The target is a GntR family transcriptional regulator from Castellaniella. The site in question spans several helices and their neighbouring loops, with hydrophobic side chains lying among charged ones.

The target sequence: MTDSDSARTGLASTGLASGTRTIVHDLRNKILDGILPPNLQLLQSEIAGQYGVSRIPVREALNQLKAEGLVTFKKNRGAFVASATLDELYESFDIRIALETYALRLAVPKYTADDLKELESIIDEYDESISPRAWRDLNLRFHLALYAPCARPRLLKLIEDNVLSNDRFVRTYVSLISGKTEPQKDHHKILDACAAGDVSLAVRILEDHINATRRALLNSNQELYSVHSGF

The starting binder, a nanobody: QVQLQESGGGLVQAGGSLRLSCAASGSISSLSQMTWYRQAPGKQREWVATMNANGNPFYASSVEGRFTLSRDNAKNTVYLQMNSLKPEDTAVYYCNLESIPGEYWGQGTQVTVSS

Modelled complex:
């Protein structure tokens, strides 16, 4: 829990002024939630005007977000929401499949009644949720809870890091494009296979689910703009 | 301080069309996302469509192909064109603006689709 812990808490004492920390927190959450999409230009004067502050705390906030990998600076063009190439994003799903299907294969035989109850609780909360933000957060929670019983700390860390490094692309596009219904159908099927102890079926459904998410994400970017994809 | 005003709701027969407007007063950042939600009586609020800060529209599967977002920057207004309306589209439609800083909601506009 290194880089993800710092990003999640967002309030680790760094010596930043209280006003700057507030701007960092707000911008970070909006980047992670996809409200500020990849490749969006972040003009310091506009941000300063919107928060009613000078450019100094804004510049400090953007530098902190750069250190977190959420902002990049382009020569003579200023600050932008960080992006990934299409190839990088595509490959991240290959890595997800490789790591997560192996972790699930290890986890399913080790499930306890409490593990299955936790997974079912997450699915129930997802069924009852009313917002895309809640759907995204519960989707992430469900996937990580699936693997936790594999008891492979280094593997779980690699999975978490890979998922978190690209989470905002998935959170932005899955919640907006695919909606709630299709991912939740897959989640129910995965849980049923896991509860039955059917390792091979659970792995197959998970792989198909991850691939469906990749296709939805890439198709939405191609249909709108190849340039807008920020790839 | 931003205020949002929805308009364009009303009663329409199935198969008909309406255009909702969400007009913003005050200073609006180009760094903002606008979303339409709807809530039918006795049901939970449902996401309908979003225009992100880059100007890209996204739609719920239940409305894709029938609803279209557009924006008039000169009027600080986002429109939701709703075609091929169905009785299940009956709801109060809310405009949401997520900006820096802050989040804003309109009061809602009623859309009623008769069979």
């Amino acid at each position: 829990m290194t880089d993800s812990d710092s990003a999640r808490t967002g309030l680790a004492s760094t010596g930043l002024a209280s006003g700057t920390r507030t701007i960092v927190h707000d911008l970070r959450n909006k980047i992670l939630d996809g409200i500020l999409p990849p490749n969006l230009q972040l003009l310091q004067s506009e941000i300063a005007g919107q928060y009613g502050v000078s450019r100094i705390p804004v510049r400090e906030a953007l530098n902190q977000l750069k250190a977190e990998g959420l902002v990049t600076f382009k020569k003579n063009r200023g600050a932008f929401v960080a992006s990934a190439t299409l190839d990088e994003l595509y490959e991240s799903f290959d890595i997800r499949i490789a790591l997560e299907t192996y972790a699930l294969r290890l986890a399913v035989p080790k499930y306890t009644a409490d593990d299955l109850k936790e997974l079912e609780s997450i699915i129930d909360e997802y069924d009852e949720s009313i917002s895309p933000r809640a759907w995204r957060d519960l989707n992430l929670r469900f996937h990580l809870a699936l693997y936790a019983p594999c008891a492979r700390p280094r593997l779980l860390k690699l999975i978490e890091d890979n998922v978190l490094s690209n989470d905002r692309f998935v959170r932005t596009y899955v919640s907006l494009i695919s909606g709630k219904t299709e991912p939740q159908k897959d989640h129910h099927k995965i849980l049923d296979a896991c509860a039955a102890g059917d390792v091979s079926l659970a792995v197959r459904i998970l792989e198909d689910h991850i691939n469906a998410t990749r296709r939805a994400l890439l198709n939405s970017n191609q249909e709108l703009y190849s340039v807008h994809s920020g790839f | 301080q931003v205020q949002l005003q929805e308009s364009g709701g009303g009663l329409v027969q199935a198969g008909g069309s309406l255009r909702l407007s969400c007009a913003a007063s005050g200073s609006i950042s180009s760094l903002s996302q606008m979303t339409w939600y709807r809530q039918a009586p006795g049901k939970q609020r449902e996401w309908v469509a979003t225009m992100n800060a880059n100007g890209n529209p996204f739609y719920a599967s239940s409305v894709e192909g029938r609803f279209t977002l557009s924006r008039d920057n000169a009027k600080n207004t986002v429109y939701l064109q709703m075609n091929s309306l169905k009785p299940e589209d009956t709801a109060v439609y809310y405009c949401n603006l997520e900006s820096i800083p802050g989040e804003y909601w309109g009061q809602g506009t009623q859309v009623t689709v008769s069979s």

Numbering runs sequentially along each chain, with no antibody scheme. Nothing here is measured, as both structures and binding effects are computed predictions. Every change is on the binder, and each mutant is built on and compared with the reference, the best design so far.

The first mutant is Gln33→Glu + Glu98→Val, at CDR1 and CDR3 positions that both rest against target Ile35. The pair is predicted to render the binder more potent at binding, and becomes the reference. Both new residues still touch Ile35, while framework Tyr37 and Trp47 pick up target Ser131 and Trp135. Valine plausibly suits an aliphatic neighbour better than a carboxylate does, though either change could be responsible.

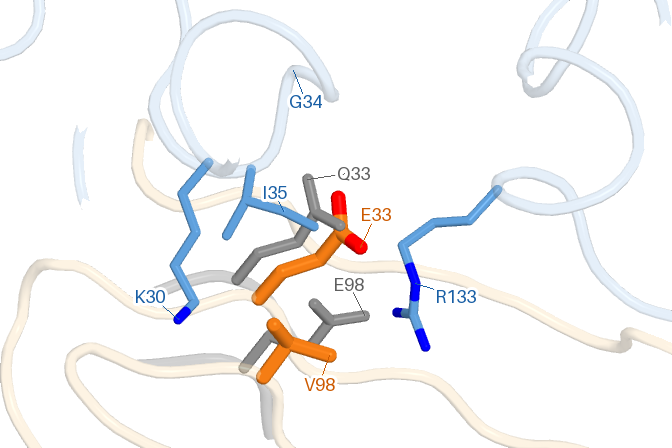
Gln33→Glu + Glu98→Val, with old side chains gray, new ones orange, and target Lys30, Ile35 and Arg133 blue. Dashes in these pictures mark polar contacts in a single prediction; the text goes by what most predictions agree on, which may be fewer bonds.

In Ser29→Ala + Pro101→Ile, the serine hydrogen-bonds to target Glu46 and touches Gln50; the proline lies against target Gln50 and Tyr51, with a backbone hydrogen bond to Lys30. Here the prediction is that the mutant binds better, so it is carried forward. Ala29 has no steady partner, Ile101 keeps only Tyr51, and binder Ile28 and Asn56 reach target Gln50 and Leu224, respectively. With hydrogen bonds lost, the contacts do not readily explain the gain.

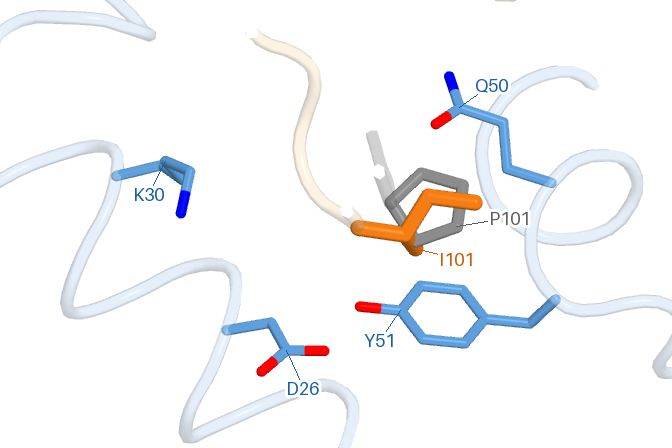
Pro101→Ile beside target Lys30, Gln50 and Tyr51.

Glu33→Leu + Glu103→Ser replaces one glutamate touching target Ile35 and another, in CDR3, salt-bridged to target Arg133. Given these changes, the model expects greatly diminished binding. The binder can no longer be placed reliably, perhaps because it needs negative charge near that arginine.

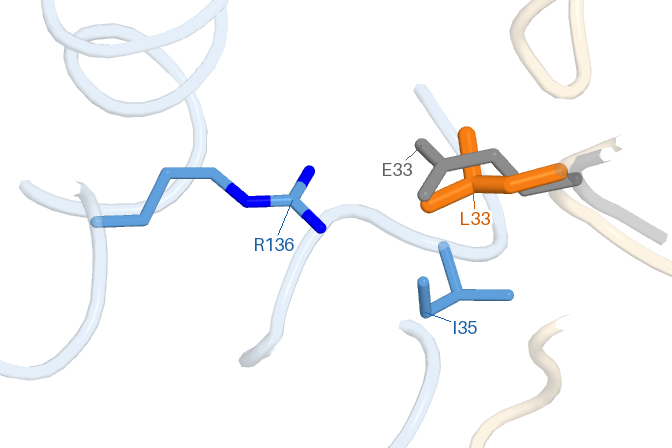
Glu33→Leu, laid onto the reference pose, with target Ile35 and Arg136.

Leu31→Asp + Ser99→Phe alters a CDR1 leucine lying on target Leu40 and Glu46, and a CDR3 serine that grazes target Lys30 and Gln50. Relative to the reference, predicted binding deteriorates sharply, and no convincing complex emerges. Aspartate would put like charge beside Glu46, and the phenylalanine may lack room.

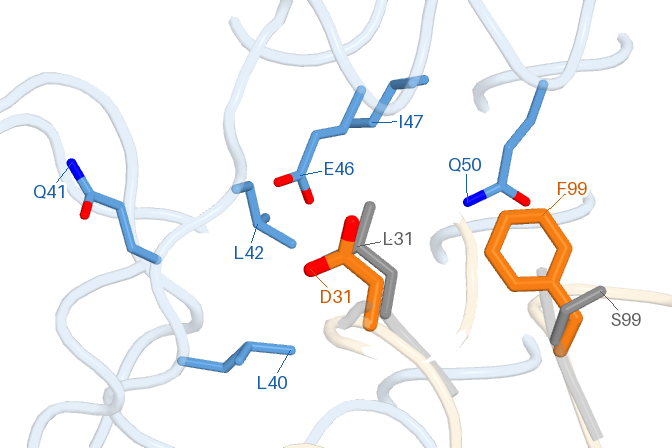
Leu31→Asp + Ser99→Phe, overlaid on the reference pose near target Leu40, Glu46 and Gln50.

In Ser27→Thr + Asn54→Asp, the CDR1 serine brushes target Gln50, while the CDR2 asparagine sits on target Pro37 and Leu40 and hydrogen-bonds to the Pro38 backbone. Compared with the reference, the pair is predicted to reduce affinity severely. The binding geometry is uncertain, but I suspect the aspartate, which brings charge to a nonpolar patch and cannot donate to a backbone carbonyl.

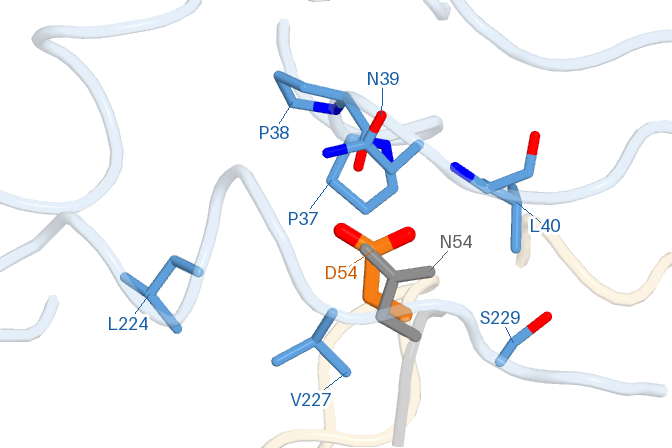
Asn54→Asp on the reference pose, beside target Pro37, Pro38 and Leu40.

Glu33→Trp + Ile100→Tyr exchanges the glutamate on target Ile35 and a CDR3 isoleucine nestled among target Leu27, Leu36, Ile47, Gln50 and Tyr51. In the model, this renders the binder far less potent at binding, with no dependable placement. Tyrosine may be too large and polar for that pocket, although the tryptophan could also be at fault.

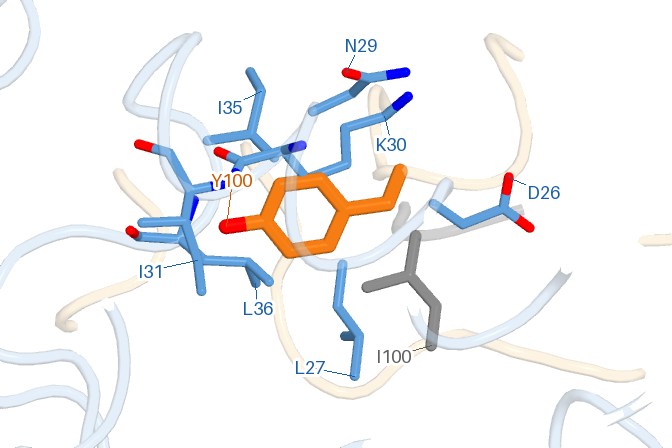
Ile100→Tyr, superposed on the reference pose, with target Leu27, Lys30 and Leu36.

Ser30→Ala + Thr50→Ala trims a CDR1 serine hydrogen-bonded to target Glu46 and a CDR2 threonine touching target Leu176. The upshot is a mutant expected to bind much worse, and its pose is unresolved. Alanine lacks the hydroxyl for the first contact and offers less surface for the second, so either loss could matter.

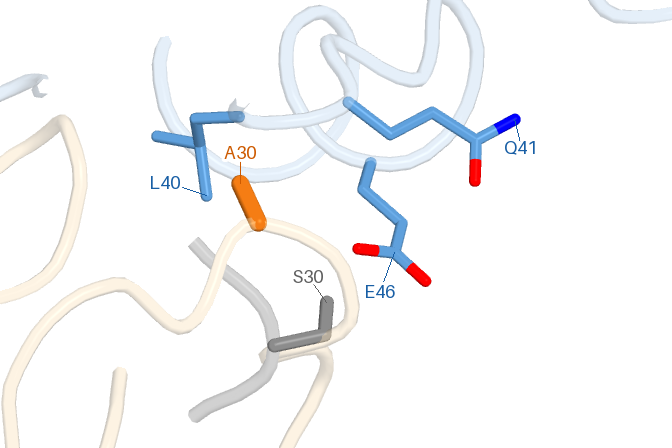
Ser30→Ala with target Leu40, Gln41 and Glu46.

Asn54→Leu + Asn56→Leu concerns two CDR2 amides, the first on target Pro37 and Leu40 and bonded to the Pro38 backbone, the second against target Leu224. Given the two leucines, the model expects improved binding, and this becomes the reference. They keep the same nonpolar partners, though the hydrogen bond goes. Binder Phe58 gains target Tyr173, and binder Glu33 takes over from Glu103 in the salt bridge to target Arg133. A better hydrophobic match probably outweighs the lost bond.

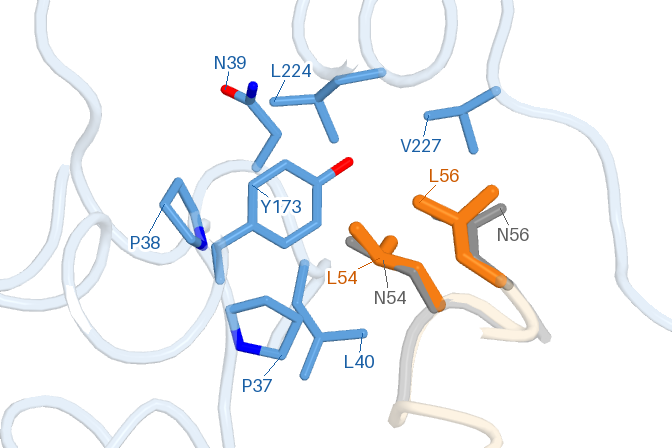
Asn54→Leu + Asn56→Leu with target Pro37, Leu40, Tyr173 and Leu224.

Ser32→Asn + Leu56→Asn changes a CDR1 serine with no stable contact and the leucine on target Leu224. Against the reference, computed binding deteriorates. Asn32 finds no partner either, Asn56 only skims target Glu223 and Leu224, and binder Ile100 loses target Leu36, Ile47 and Gln50. This fits a preference for leucine at 56, but Asn32 might be what unsettles CDR3.

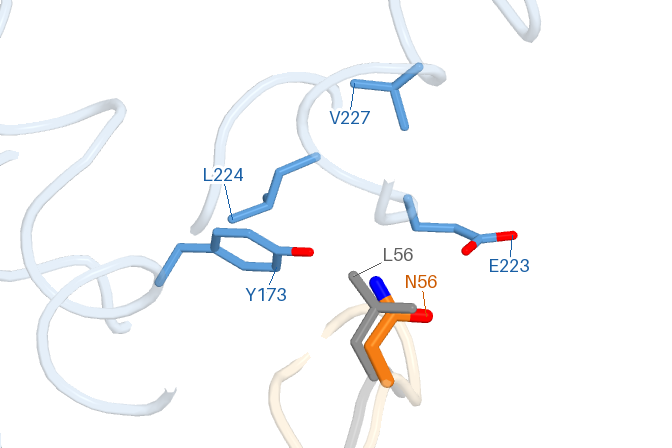
Leu56→Asn near target Tyr173, Glu223 and Leu224.

In Ser99→Asp + Ile100→Lys, the serine lightly touches target Lys30 and Gln50, and the isoleucine occupies the pocket around target Leu27, Leu36 and Ile47. Compared with the reference, the pair is predicted to reduce affinity drastically, leaving no trustworthy pose. The cost of burying a lysine among hydrocarbons is a likely cause.

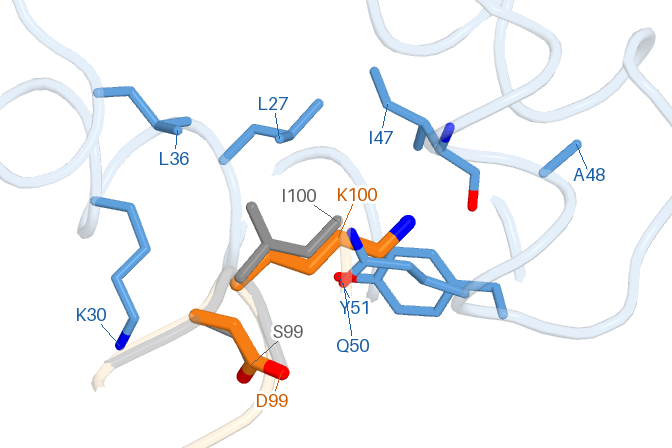
Ser99→Asp + Ile100→Lys, placed on the reference pose among target Leu27, Lys30, Ile47 and Tyr51.

Leu31→Phe + Val98→Ile enlarges the leucine touching target Leu40 and the valine against target Lys30 and Ile35. As modelled, this leaves the binder about as potent at binding as before, so the reference stands. Phe31 extends to target Leu42, Leu43, Glu46 and Ile47, and Ile98 keeps the valine's partners. Both places seem to accept more hydrophobic bulk without rewarding it.

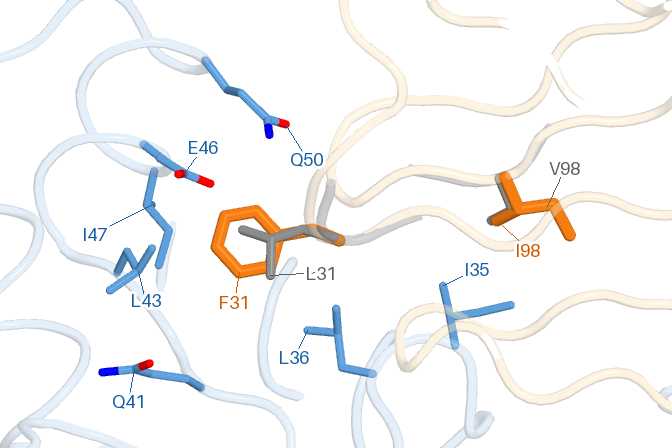
Leu31→Phe + Val98→Ile with target Ile35, Leu43, Glu46 and Ile47.

Leu31→Ile + Leu54→Phe replaces two leucines that contact target Leu40, the second also touching Pro37. What comes out is a mutant predicted to bind far worse, with no well-defined complex. Both positions stay hydrophobic, so shape is the probable trouble, whether β-branching at 31 or a ring at 54.

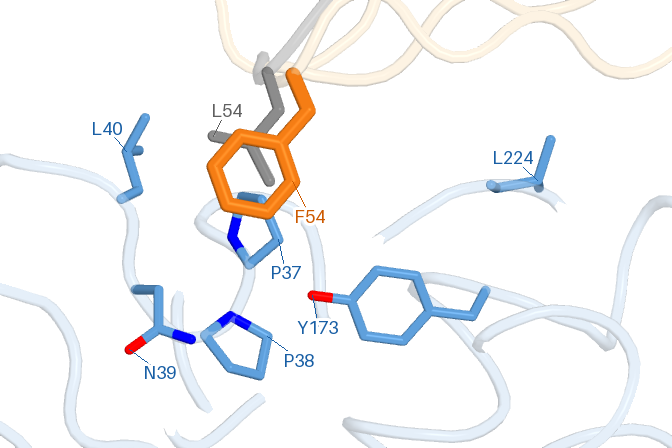
Leu54→Phe beside target Pro37, Pro38 and Leu40.

Leu56→Phe + Phe58→Leu swaps the leucine on target Leu224 with the CDR2 ring lying across target Tyr173, Leu176 and Ile177. Given the swap, the model expects diminished binding. Phe56 makes no lasting contact, Leu58 retains only Leu176, and binder Thr50 comes off that residue. The ring appears more useful at 58 than at 56.

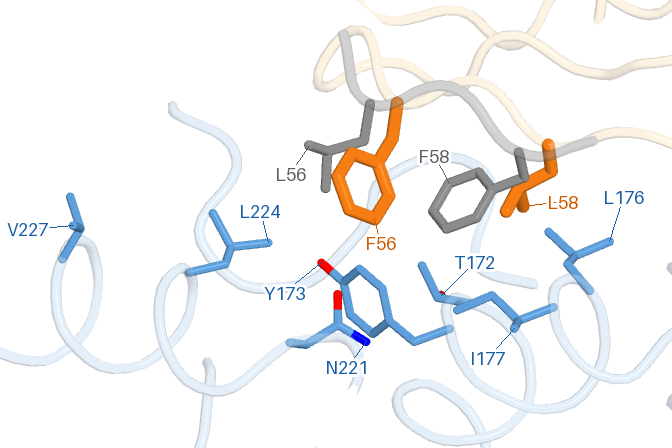
Leu56→Phe + Phe58→Leu with target Tyr173, Leu176, Ile177 and Leu224.

Phe58→Leu + Val98→Phe changes that same ring on target Tyr173, Leu176 and Ile177, along with the valine on target Lys30 and Ile35. Relative to the reference, modelled binding weakens. Phe98 adds target Arg133, but Leu58 again holds only target Leu176, which binder Thr50 again loses. The recurrence suggests that leucine is too small for position 58.

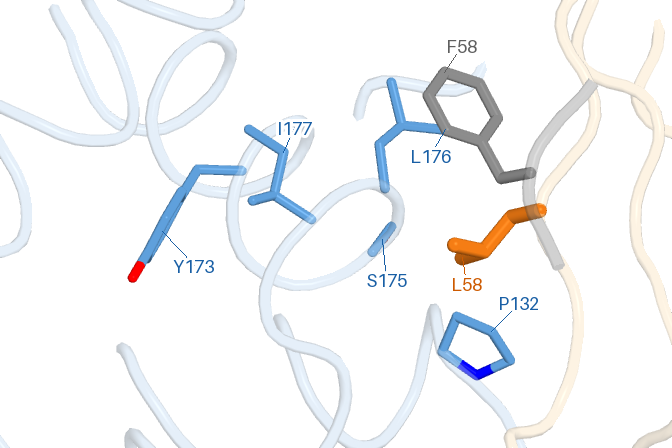
Phe58→Leu facing target Tyr173, Leu176 and Ile177.

In Ser30→Asp + Leu54→Phe, the serine hydrogen-bonds to target Glu46 and the leucine covers target Pro37 and Leu40. Set against the reference, the pair is predicted to cut affinity steeply, and no orientation is credible. Aspartate would probably repel Glu46. Phe54 again accompanies a large loss, though its own share is not isolated.

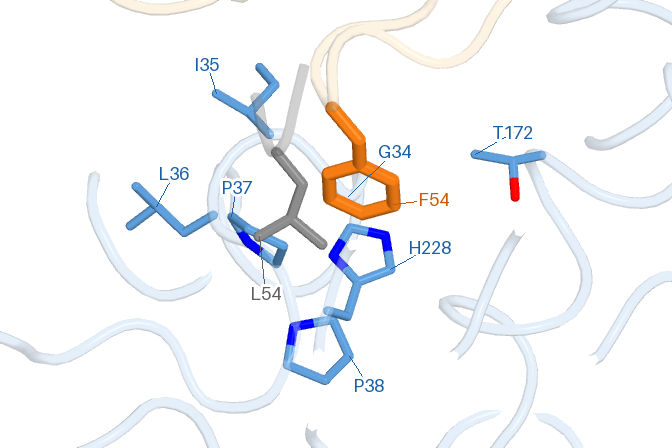
Leu54→Phe with target Ile35, Leu36, Pro37 and Pro38.

Ala53→Leu + Phe58→Leu involves a CDR2 alanine against target Pro37 and Leu40, and the ring on target Tyr173, Leu176 and Ile177. This is predicted to render the binder far less potent at binding. Leu53 adds target Leu36, but the pose shifts, binder Leu54 leaves target Leu40, and Leu58 keeps only target Leu176. The loss exceeds those of the other Leu58 mutants, suggesting little spare room at 53.

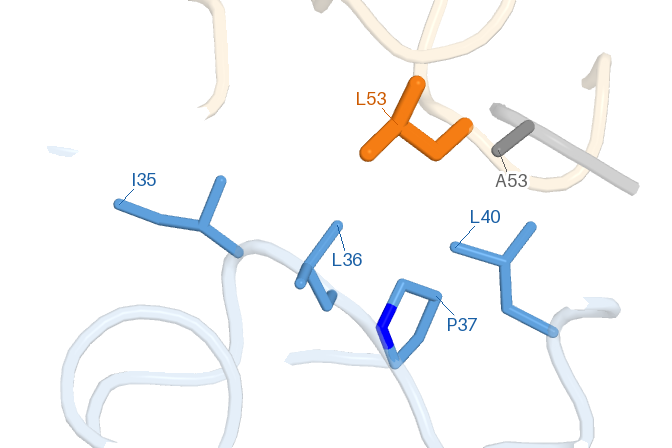
Ala53→Leu against target Ile35, Leu36, Pro37 and Leu40.

The best design overall carries Ser29→Ala + Gln33→Glu + Asn54→Leu + Asn56→Leu + Glu98→Val + Pro101→Ile. It is predicted to bind far better than the starting nanobody, through a confidently modelled interface.

Its sequence: QVQLQESGGGLVQAGGSLRLSCAASGSIASLSEMTWYRQAPGKQREWVATMNALGLPFYASSVEGRFTLSRDNAKNTVYLQMNSLKPEDTAVYYCNLVSIIGEYWGQGTQVTVSS

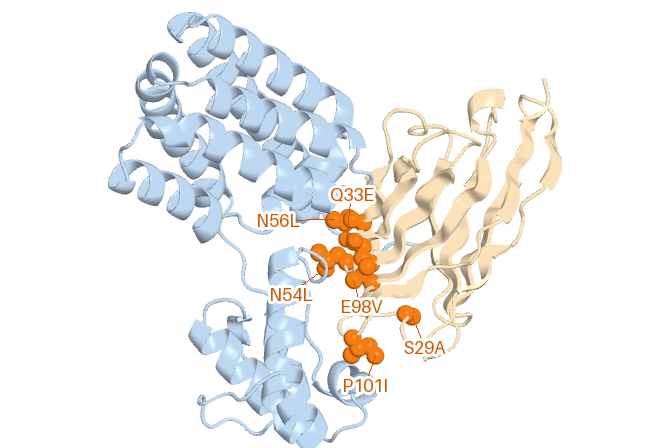
The whole final complex, with the target pale blue, the binder pale orange and side chains that differ from the start as orange spheres.

Because the changes come in pairs, preferences at single positions are inferences. The predictions favor a largely hydrophobic binder surface with closely fitted side chains. In CDR3, that means Ile100 in the pocket of target Leu27, Leu36 and Ile47, valine or isoleucine at 98 against target Ile35, and Ile101 on target Tyr51. In CDR2, it means a small Ala53 and an aliphatic Leu54 on target Pro37 and Leu40, Leu56 on target Leu224, and an aromatic Phe58 joining Thr50 around target Leu176. In CDR1, leucine or phenylalanine serves at 31, flanked by polar anchors: the Ser30 hydroxyl for target Glu46 and the Glu33 carboxylate for target Arg133. Framework Tyr37, Gln44, Arg45 and Trp47 meet the target between Glu128 and Trp135, but are untested. The predictions argue against acids at binder positions 30, 31 and 54, lysine at 100, extra bulk at 53, 54 and 100, and giving up either the ring at 58 or the negative charge facing target Arg133.